The target was a DNA-binding protein from Bacteroidota, or possibly one domain of it: MDNNILLLIGRRLKDIRIQKKIKLIELAIKAKISKGLLSQIENNRTIPSLPVLIQIINALEVDYSGFFKEIENQSSAPLIYRKKEDYSRIEKEDAVGFEYFSILTENVGNVSFQFNILELKPDAQRDKVTTDGYTYLLMLQGEVKYILGENSYILREGDSLFFNGTIPHVPHNYANTTAKMFVLYILSAT

The starting binder was an 85-residue minibinder: SLRPLTFEQKKAIQHMFVRANQENTRLARENKGTPEMKEIKELFLKARQNLKDLIEMMGPKDAELKKESEELNERAWEEFKKQLQ

Computed backbone of the complex, before any changes:
Amino acid sequence: MDNNILLLIGRRLKDIRIQKKIKLIELAIKAKISKGLLSQIENNRTIPSLPVLIQIINALEVDYSGFFKEIENQSSAPLIYRKKEDYSRIEKEDAVGFEYFSILTENVGNVSFQFNILELKPDAQRDKVTTDGYTYLLMLQGEVKYILGENSYILREGDSLFFNGTIPHVPHNYANTTAKMFVLYILSAT
Amino acid sequence: SLRPLTFEQKKAIQHMFVRANQENTRLARENKGTPEMKEIKELFLKARQNLKDLIEMMGPKDAELKKESEELNERAWEEFKKQLQ
């Protein structure tokens, strides 16, 4: 029962909201539903009707296909199986040439684990960023120069980096082909 | 603003709720005569209603998907009812 597909809807919605750092009241307003109803949905006190679910997914600005396929993949066991076709695109503001694809998000206690693929186009541009947690990354394809505070690191296929995300950081792709990396964010829920 | 659902979005929604009710029917079969049957039935009926709501969102360009959805939803109901006996 705990892994029933319908009972995973609320958990997935909550995980995405927290990942995007949207407050409960902000999402409720944007989705045009009460804060109380959204809380009940996120905590599996009620299963949303399809119209309400669509309002929330639209307010979260996430890909429908990826959203539903992730729920289906989680439904029957502690085993989570994801195919590349099931990844969902994440839109990032002010990050030209940065394409993020969510593999999955899992919460363990008050810690969120976010598993992503980042594709970095040759003309990618963004400012240095920080995150409230740790980042692990593994280069899958290509080469990047990763700026971390006042230092830089060249990462080639198979290289990895683990760092405190509160240090300002940004990757640059100076090659003429797309770079690809696995990125794990380990974030506090507070 | 609400955007109309694309065909691929409608197909993804159909697939999920059809899968949900295949699972609920399996759970009902495994839990015949137990207190858990009340919750299983409630979950089944919720997914069935969500698929009906999806069908109401379908237009003329979705005719084949609409027919498939109606058939799958009704077949799932017939299979689920067998578990209530």
């Amino acid at each position: 029962m705990d892994n029933n597909i319908l009972l995973l809807i609320g958990r997935r919605l909550k995980d995405i909201r927290i990942q995007k750092k949207i407050k409960l009241i902000e999402l409720a307003i944007k989705a045009k539903i009460s804060k109380g109803l959204l809380s009940q949905i996120e905590n599996n006190r009620t299963i949303p009707s399809l119209p309400v679910l669509i309002q929330i997914i639209n307010a979260l600005e996430v890909d429908y296909s990826g959203f539903f396929k992730e729920i289906e993949n989680q439904s029957s066991a502690p085993l989570i199986y994801r195919k590349k076709e099931d990844y969902s695109r994440i839109e990032k503001e002010d990050a030209v040439g940065f394409e993020y694809f969510s593999i999955l998000t899992e919460n363990v206690g008050n810690v969120s684990f976010q598993f992503n693929i980042l594709e970095l186009k040759p003309d990618a541009q963004r400012d240095k960023v920080t995150t409230d947690g740790y980042t692990y990354l593994l280069m899958l394809q290509g080469e990047v120069k990763y700026i971390l505070g006042e230092n830089s690191y060249i990462l080639r296929e198979g290289d990895s980096l683990f760092f405190n995300g509160t240090i300002p950081h940004v990757p640059h792709n100076y090659a003429n082909t797309t770079a690809k990396m696995f990125v794990l964010y380990i974030l506090s829920a507070t | 603003s609400l955007r109309p659902l694309t065909f691929e979005q409608k197909k993804a929604i159909q697939h999920m709720f059809v899968r949900a009710n295949q699972e609920n029917t399996r759970l009902a079969r495994e839990n015949k005569g137990t207190p858990e049957m009340k919750e299983i039935k409630e979950l089944f009926l919720k997914a069935r209603q969500n698929l009906k709501d999806l069908i109401e969102m379908m237009g003329p360009k979705d005719a084949e998907l609409k027919k498939e959805s109606e058939e799958l939803n009704e077949r799932a109901w017939e299979e689920f009812k067998k578990q209530l006996q």

The site was a largely helical, hydrophobic surface of the target, including Ile5, Leu6, Ile9, Leu50, Ile54, Tyr64 and Phe68, along with polar residues such as Asn4 and Glu72. The binder met it with an N-terminal loop and two helices. All structures and binding changes described here were computational predictions, not observations. Each variant carried one replacement and was compared with the template, the best design up to that point.

Ser1→His, at the tip of the binder's N-terminal loop, left predicted binding about the same. Serine had made no steady contact, and histidine only grazed the target's Lys32, apparently too lightly to matter. Ser1 stayed.

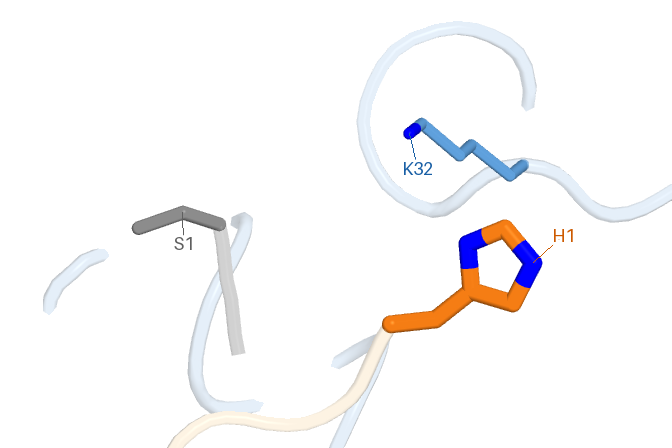
Ser1→His near the target's Lys32, with the old binder laid onto the new pose, the old side chain gray, the new one orange and target residues blue. These views use one predicted model apiece and draw its polar contacts as dashes; the discussion ignores those that don't recur across predictions.

In helix 1, Ala20→Phe greatly weakened modelled binding. Alanine had rested against the target's Ile5 and Leu6, whereas the variant could not be placed on the target with confidence. The space probably could not hold an aromatic ring, and alanine was retained.

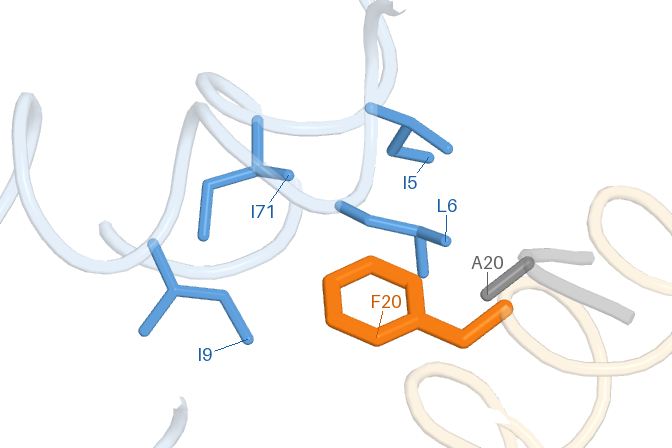
Ala20→Phe with the target's Ile5, Leu6, Ile9 and Ile71.

The predicted effect of Leu43→Ile, in helix 2, was strongly unfavorable. Both side chains lay against the target's Leu6 and Ile47, so the contacts did not explain the loss. Isoleucine branches closer to the backbone, which may have suited the helix or the local fit less well. Leu43 remained.

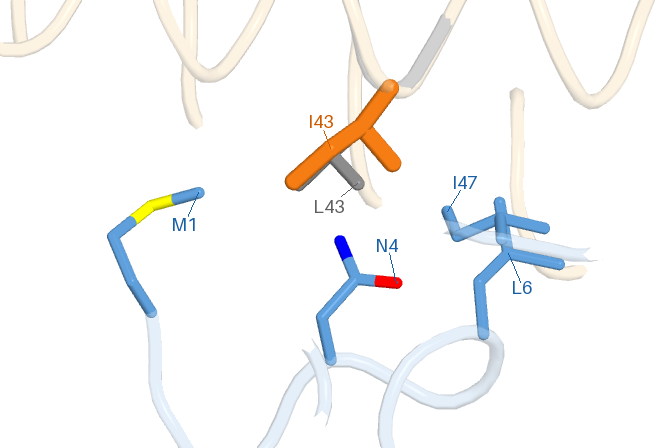
Leu43→Ile with the target's Met1, Asn4, Leu6 and Ile47, the old binder laid onto the new pose.

With Leu5→Val in the loop, computed binding held about steady. The shorter side chain kept the target's Ile54 but no longer reached Tyr64, a contact that seemed dispensable at this position. The template kept leucine.

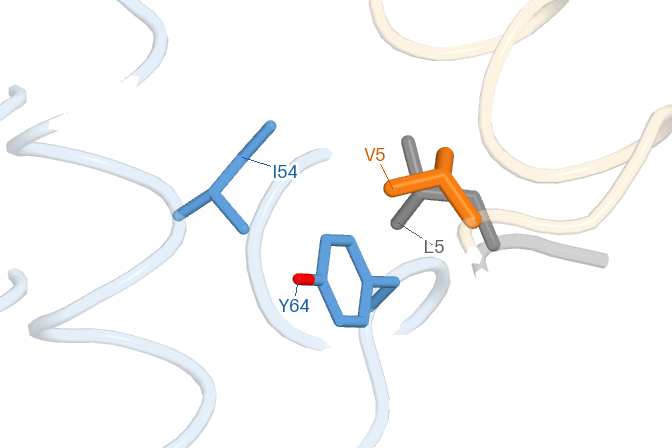
Leu5→Val with the target's Ile54 and Tyr64.

Arg19→Val in helix 1 weakened predicted binding. Arginine had formed a salt bridge with the target's Glu72, and valine touched Ile5 instead. A small hydrophobic contact was apparently a poor trade for the charge pair, so arginine stayed.

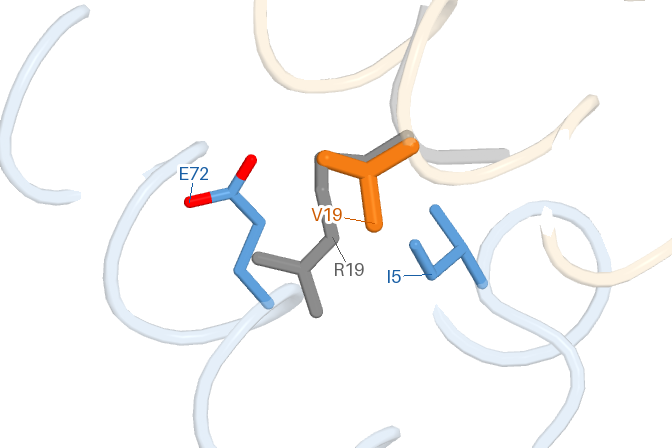
Arg19→Val with the target's Ile5 and Glu72.

For Met16→Glu, a turn earlier, the modelled effect was a large loss. Methionine had nestled among the target's Ile5, Ile9, Phe68 and Ile71. Glutamate kept only Ile5 and Phe68 and brought its negative charge close to Glu72. The binder's Arg19 also lost its salt bridge, and Leu43 its contact with Ile47. Charge repulsion and the cost of burying a carboxylate probably both contributed, and the replacement was dropped.

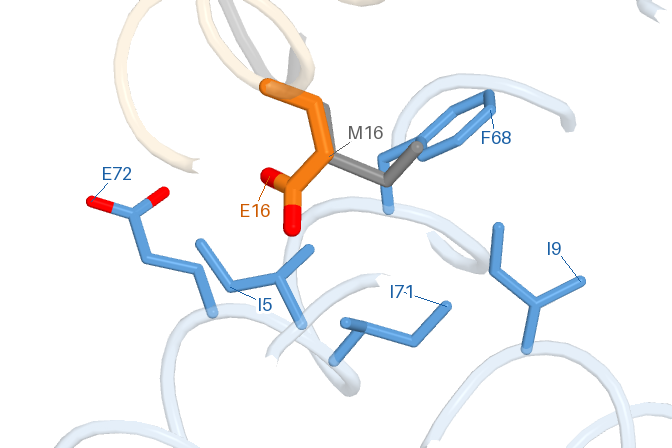
Met16→Glu with the target's Ile5, Ile9, Phe68, Ile71 and Glu72.

When Ile13→Met was made in helix 1, predicted binding worsened. Methionine added the target's Ile54 and Tyr64 to isoleucine's partners, Leu50 and Phe68. Elsewhere, the binder's Phe17 gained Leu50 and Leu43 gained Leu7, but Asp53 and Met57 both lost Pro51. The longer side chain may have shifted how helix 2 sat, so wider contact need not have meant a better fit. Ile13 was kept.

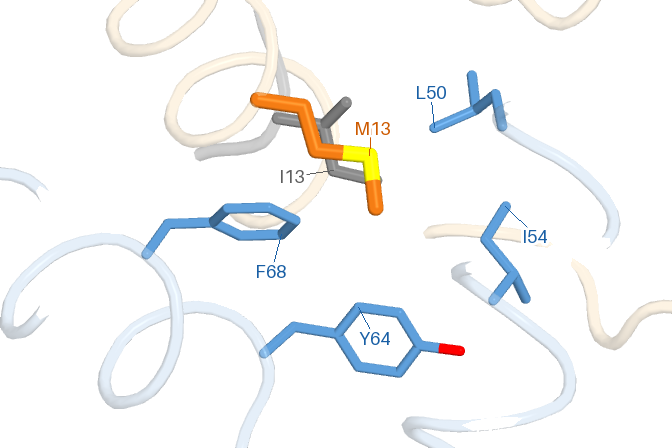
Ile13→Met with the target's Leu50, Ile54, Tyr64 and Phe68.

In helix 2, Ala47→Arg sharply reduced computed binding. Alanine had sat against the target's Leu6, and with arginine no reliable bound arrangement emerged. A long, charged side chain was probably ill suited to this close hydrophobic contact, and alanine stayed.

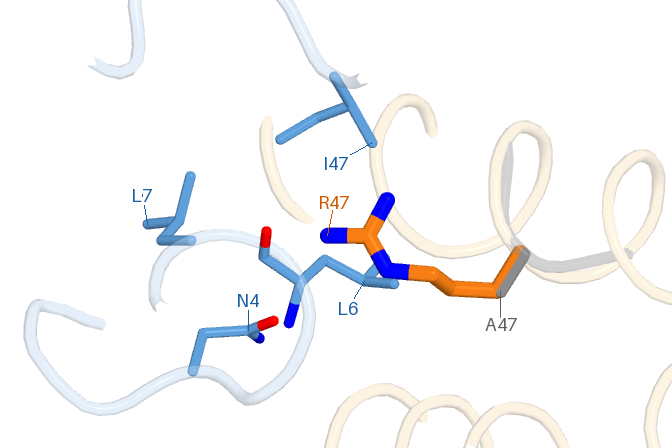
Ala47→Arg with the target's Asn4, Leu6, Leu7 and Ile47, the variant laid onto the earlier design's pose.

The predicted effect of Glu39→Arg, also in helix 2, was negligible. Either residue leaned on the target's Met1, which suggested that the contact depended little on charge. Glu39 remained.

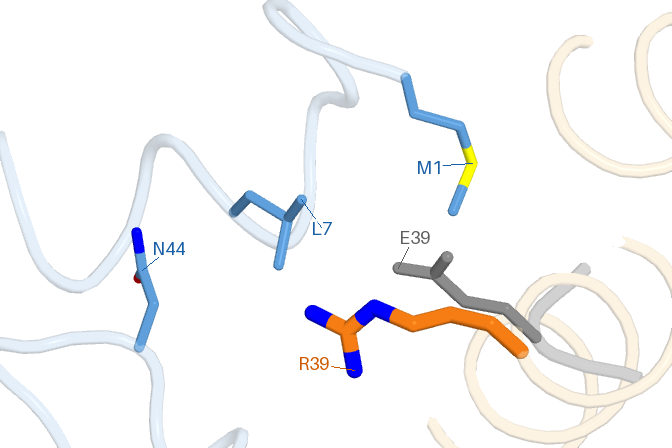
Glu39→Arg with the target's Met1, Leu7 and Asn44.

With Glu23→Gln in helix 1, modelled binding improved. Glutamate had had no steady partner on the target. Glutamine hydrogen-bonded to the backbone of Asn3 and Ile5 and lay against Asn4, while the binder's Arg19 gained packing against Glu72. An amide can donate hydrogen bonds as well as accept them, which plausibly suited this stretch of backbone better than a carboxylate. This variant became the template.

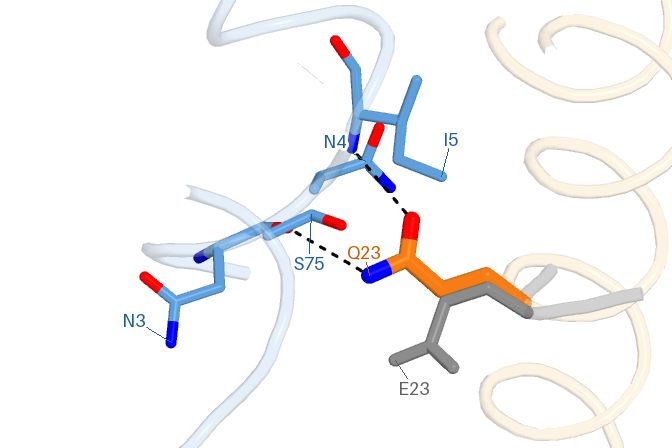
Glu23→Gln with the target's Asn3, Asn4, Ile5 and Ser75.

Met57→Leu in helix 2 left predicted binding essentially unchanged. Methionine had covered the target's Leu50, Pro51 and Ile54, while leucine only brushed Leu50 and Ile54. That packing seemed to contribute little, though methionine was retained.

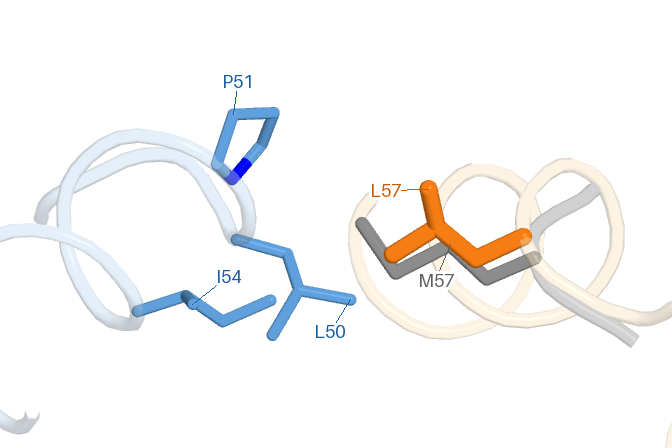
Met57→Leu with the target's Leu50, Pro51 and Ile54.

For Met16→Phe in helix 1, the computed effect was favorable. In this template, methionine touched the target's Ile5, Phe68 and Ile71, and the ring extended to Ile9 and Glu72 as well. The binder's Asn50 gained a hydrogen bond to the backbone of Pro48, while Arg19 lost its packing against Glu72. Together with the glutamate variant, this suggested a pocket that preferred uncharged, hydrophobic bulk. Phe16 joined Gln23 in the template.

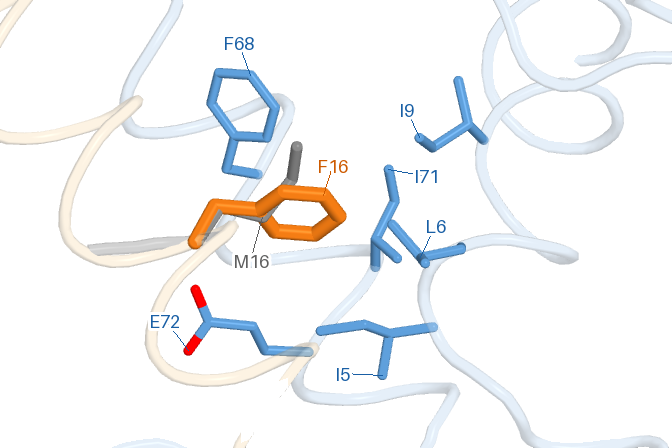
Met16→Phe with the target's Ile5, Leu6, Ile9, Phe68, Ile71 and Glu72, the old binder laid onto the new pose.

After His15→Arg next door, predicted binding stayed much the same. A hydrogen bond to the target's Glu72 became a salt bridge, so either polar partner appeared adequate. Histidine stayed.

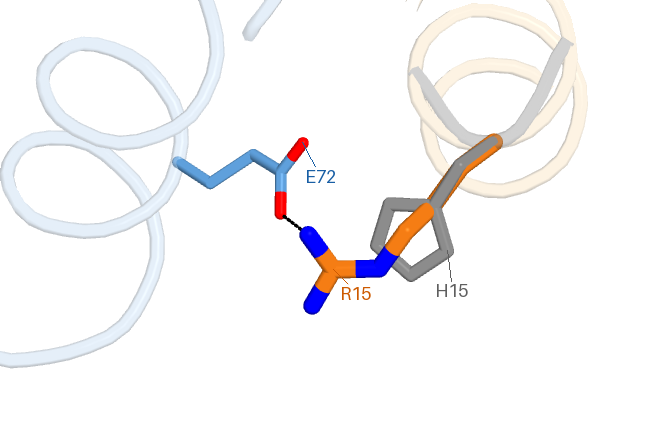
His15→Arg with the target's Glu72.

Met57→Leu, now on the template containing Phe16, made little difference to modelled binding. Leucine again lost the target's Pro51 and only skimmed Leu50 and Ile54, supporting the view that this position was tolerant. Met57 remained.

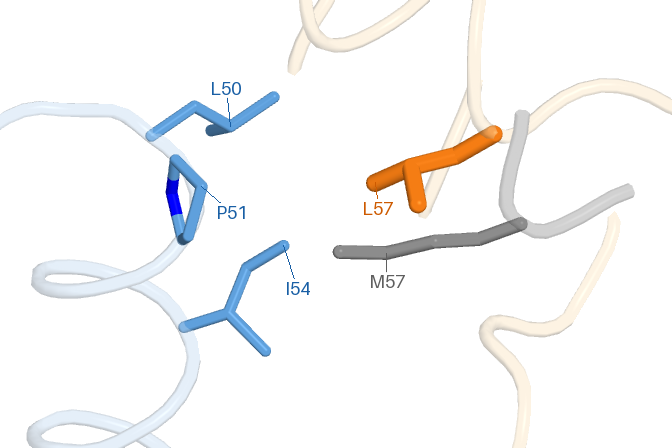
Met57→Leu with the target's Leu50, Pro51 and Ile54.

The predicted effect of Ala12→Val in helix 1 was neutral. Valine settled against the target's Ser65 and Phe68, which alanine had scarcely reached. There seemed to be room here but little reward for filling it, and alanine was kept.

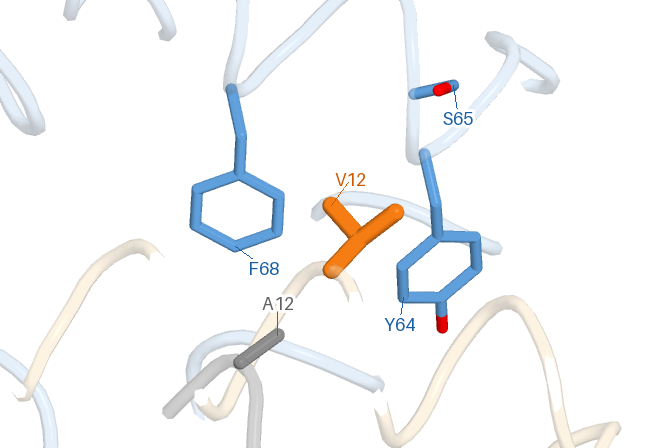
Ala12→Val with the target's Tyr64, Ser65 and Phe68.

With Phe17→Tyr in the same helix, computed binding held. Phenylalanine had contacted the target's Leu6 and Leu53. Tyrosine kept only Leu6, while the binder's Gln23 gained packing against Ile5. The added hydroxyl was tolerated without finding a hydrogen-bond partner on the target, and Phe17 stayed.

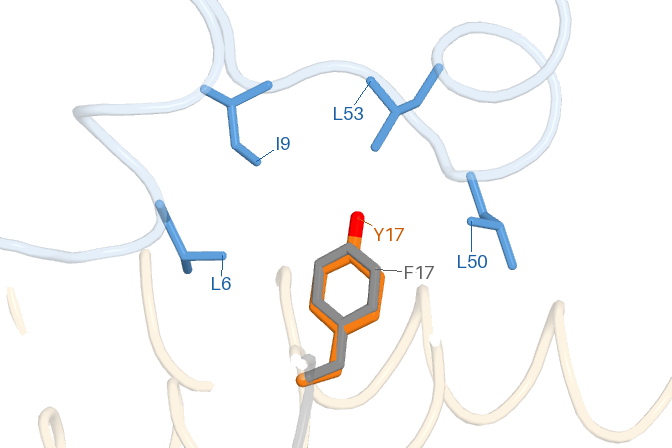
Phe17→Tyr with the target's Leu6, Ile9, Leu50 and Leu53.

Gln9→Asp, early in helix 1, strengthened predicted binding. Aspartate kept glutamine's contact with the target's Tyr64 and added a hydrogen bond to the backbone of Ser65, although it came near the like-charged Asp63. The binder's loop also engaged the target's Asn58, through backbone hydrogen bonds from Ser1 and Arg3 and packing by Leu2. Meanwhile Ile13 lost Tyr64 and Leu43 lost Leu7. The new bonds probably outweighed these losses and the repulsion, and Asp9 entered the template.

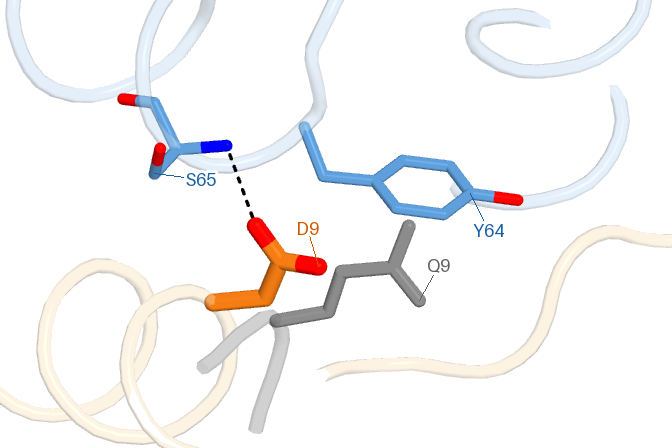
Gln9→Asp with the target's Tyr64 and Ser65.

The best design combined Gln9→Asp, Met16→Phe and Glu23→Gln. It was predicted to bind far better than the starting binder, with a confidently modelled interface: SLRPLTFEDKKAIQHFFVRANQQNTRLARENKGTPEMKEIKELFLKARQNLKDLIEMMGPKDAELKKESEELNERAWEEFKKQLQ

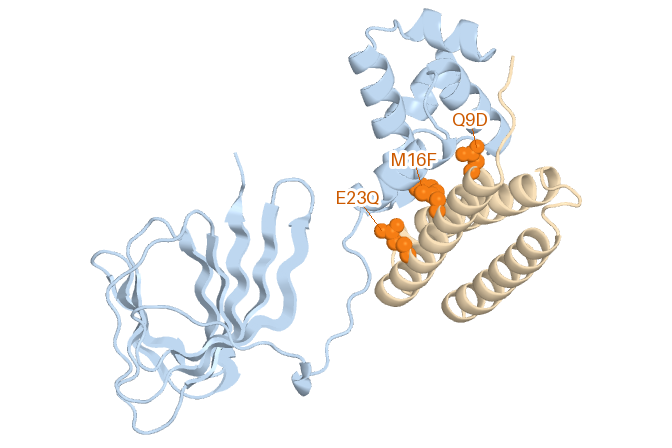
The final complex, with the target pale blue, the binder pale orange and the side chains that differ from the start as orange spheres.

The predictions favored a closely fitted hydrophobic center. Binder position 16 did best with phenylalanine against the target's Ile5, Ile9, Phe68 and Ile71. Position 13 preferred isoleucine over methionine against Leu50 and Phe68, and position 17 accepted phenylalanine or tyrosine. Around the target's Leu6, the preferred residues were small alanines at binder positions 20 and 47 and leucine at 43.

Around that center, the predictions favored short or amide side chains that could bond to the target's backbone, namely Asp9 with Ser65 and Gln23 with Asn3 and Ile5. They also favored keeping Arg19, although its salt bridge with the target's Glu72 was not evident in the final model, where His15 supplied a hydrogen bond instead. Binder positions 1, 5, 12, 15, 39 and 57 tolerated the replacements tried without a clear gain. The changes to avoid, on these predictions, were bulk at 20 or 47, negative charge at 16, valine at 19, and the seemingly mild swaps to methionine at 13 and isoleucine at 43.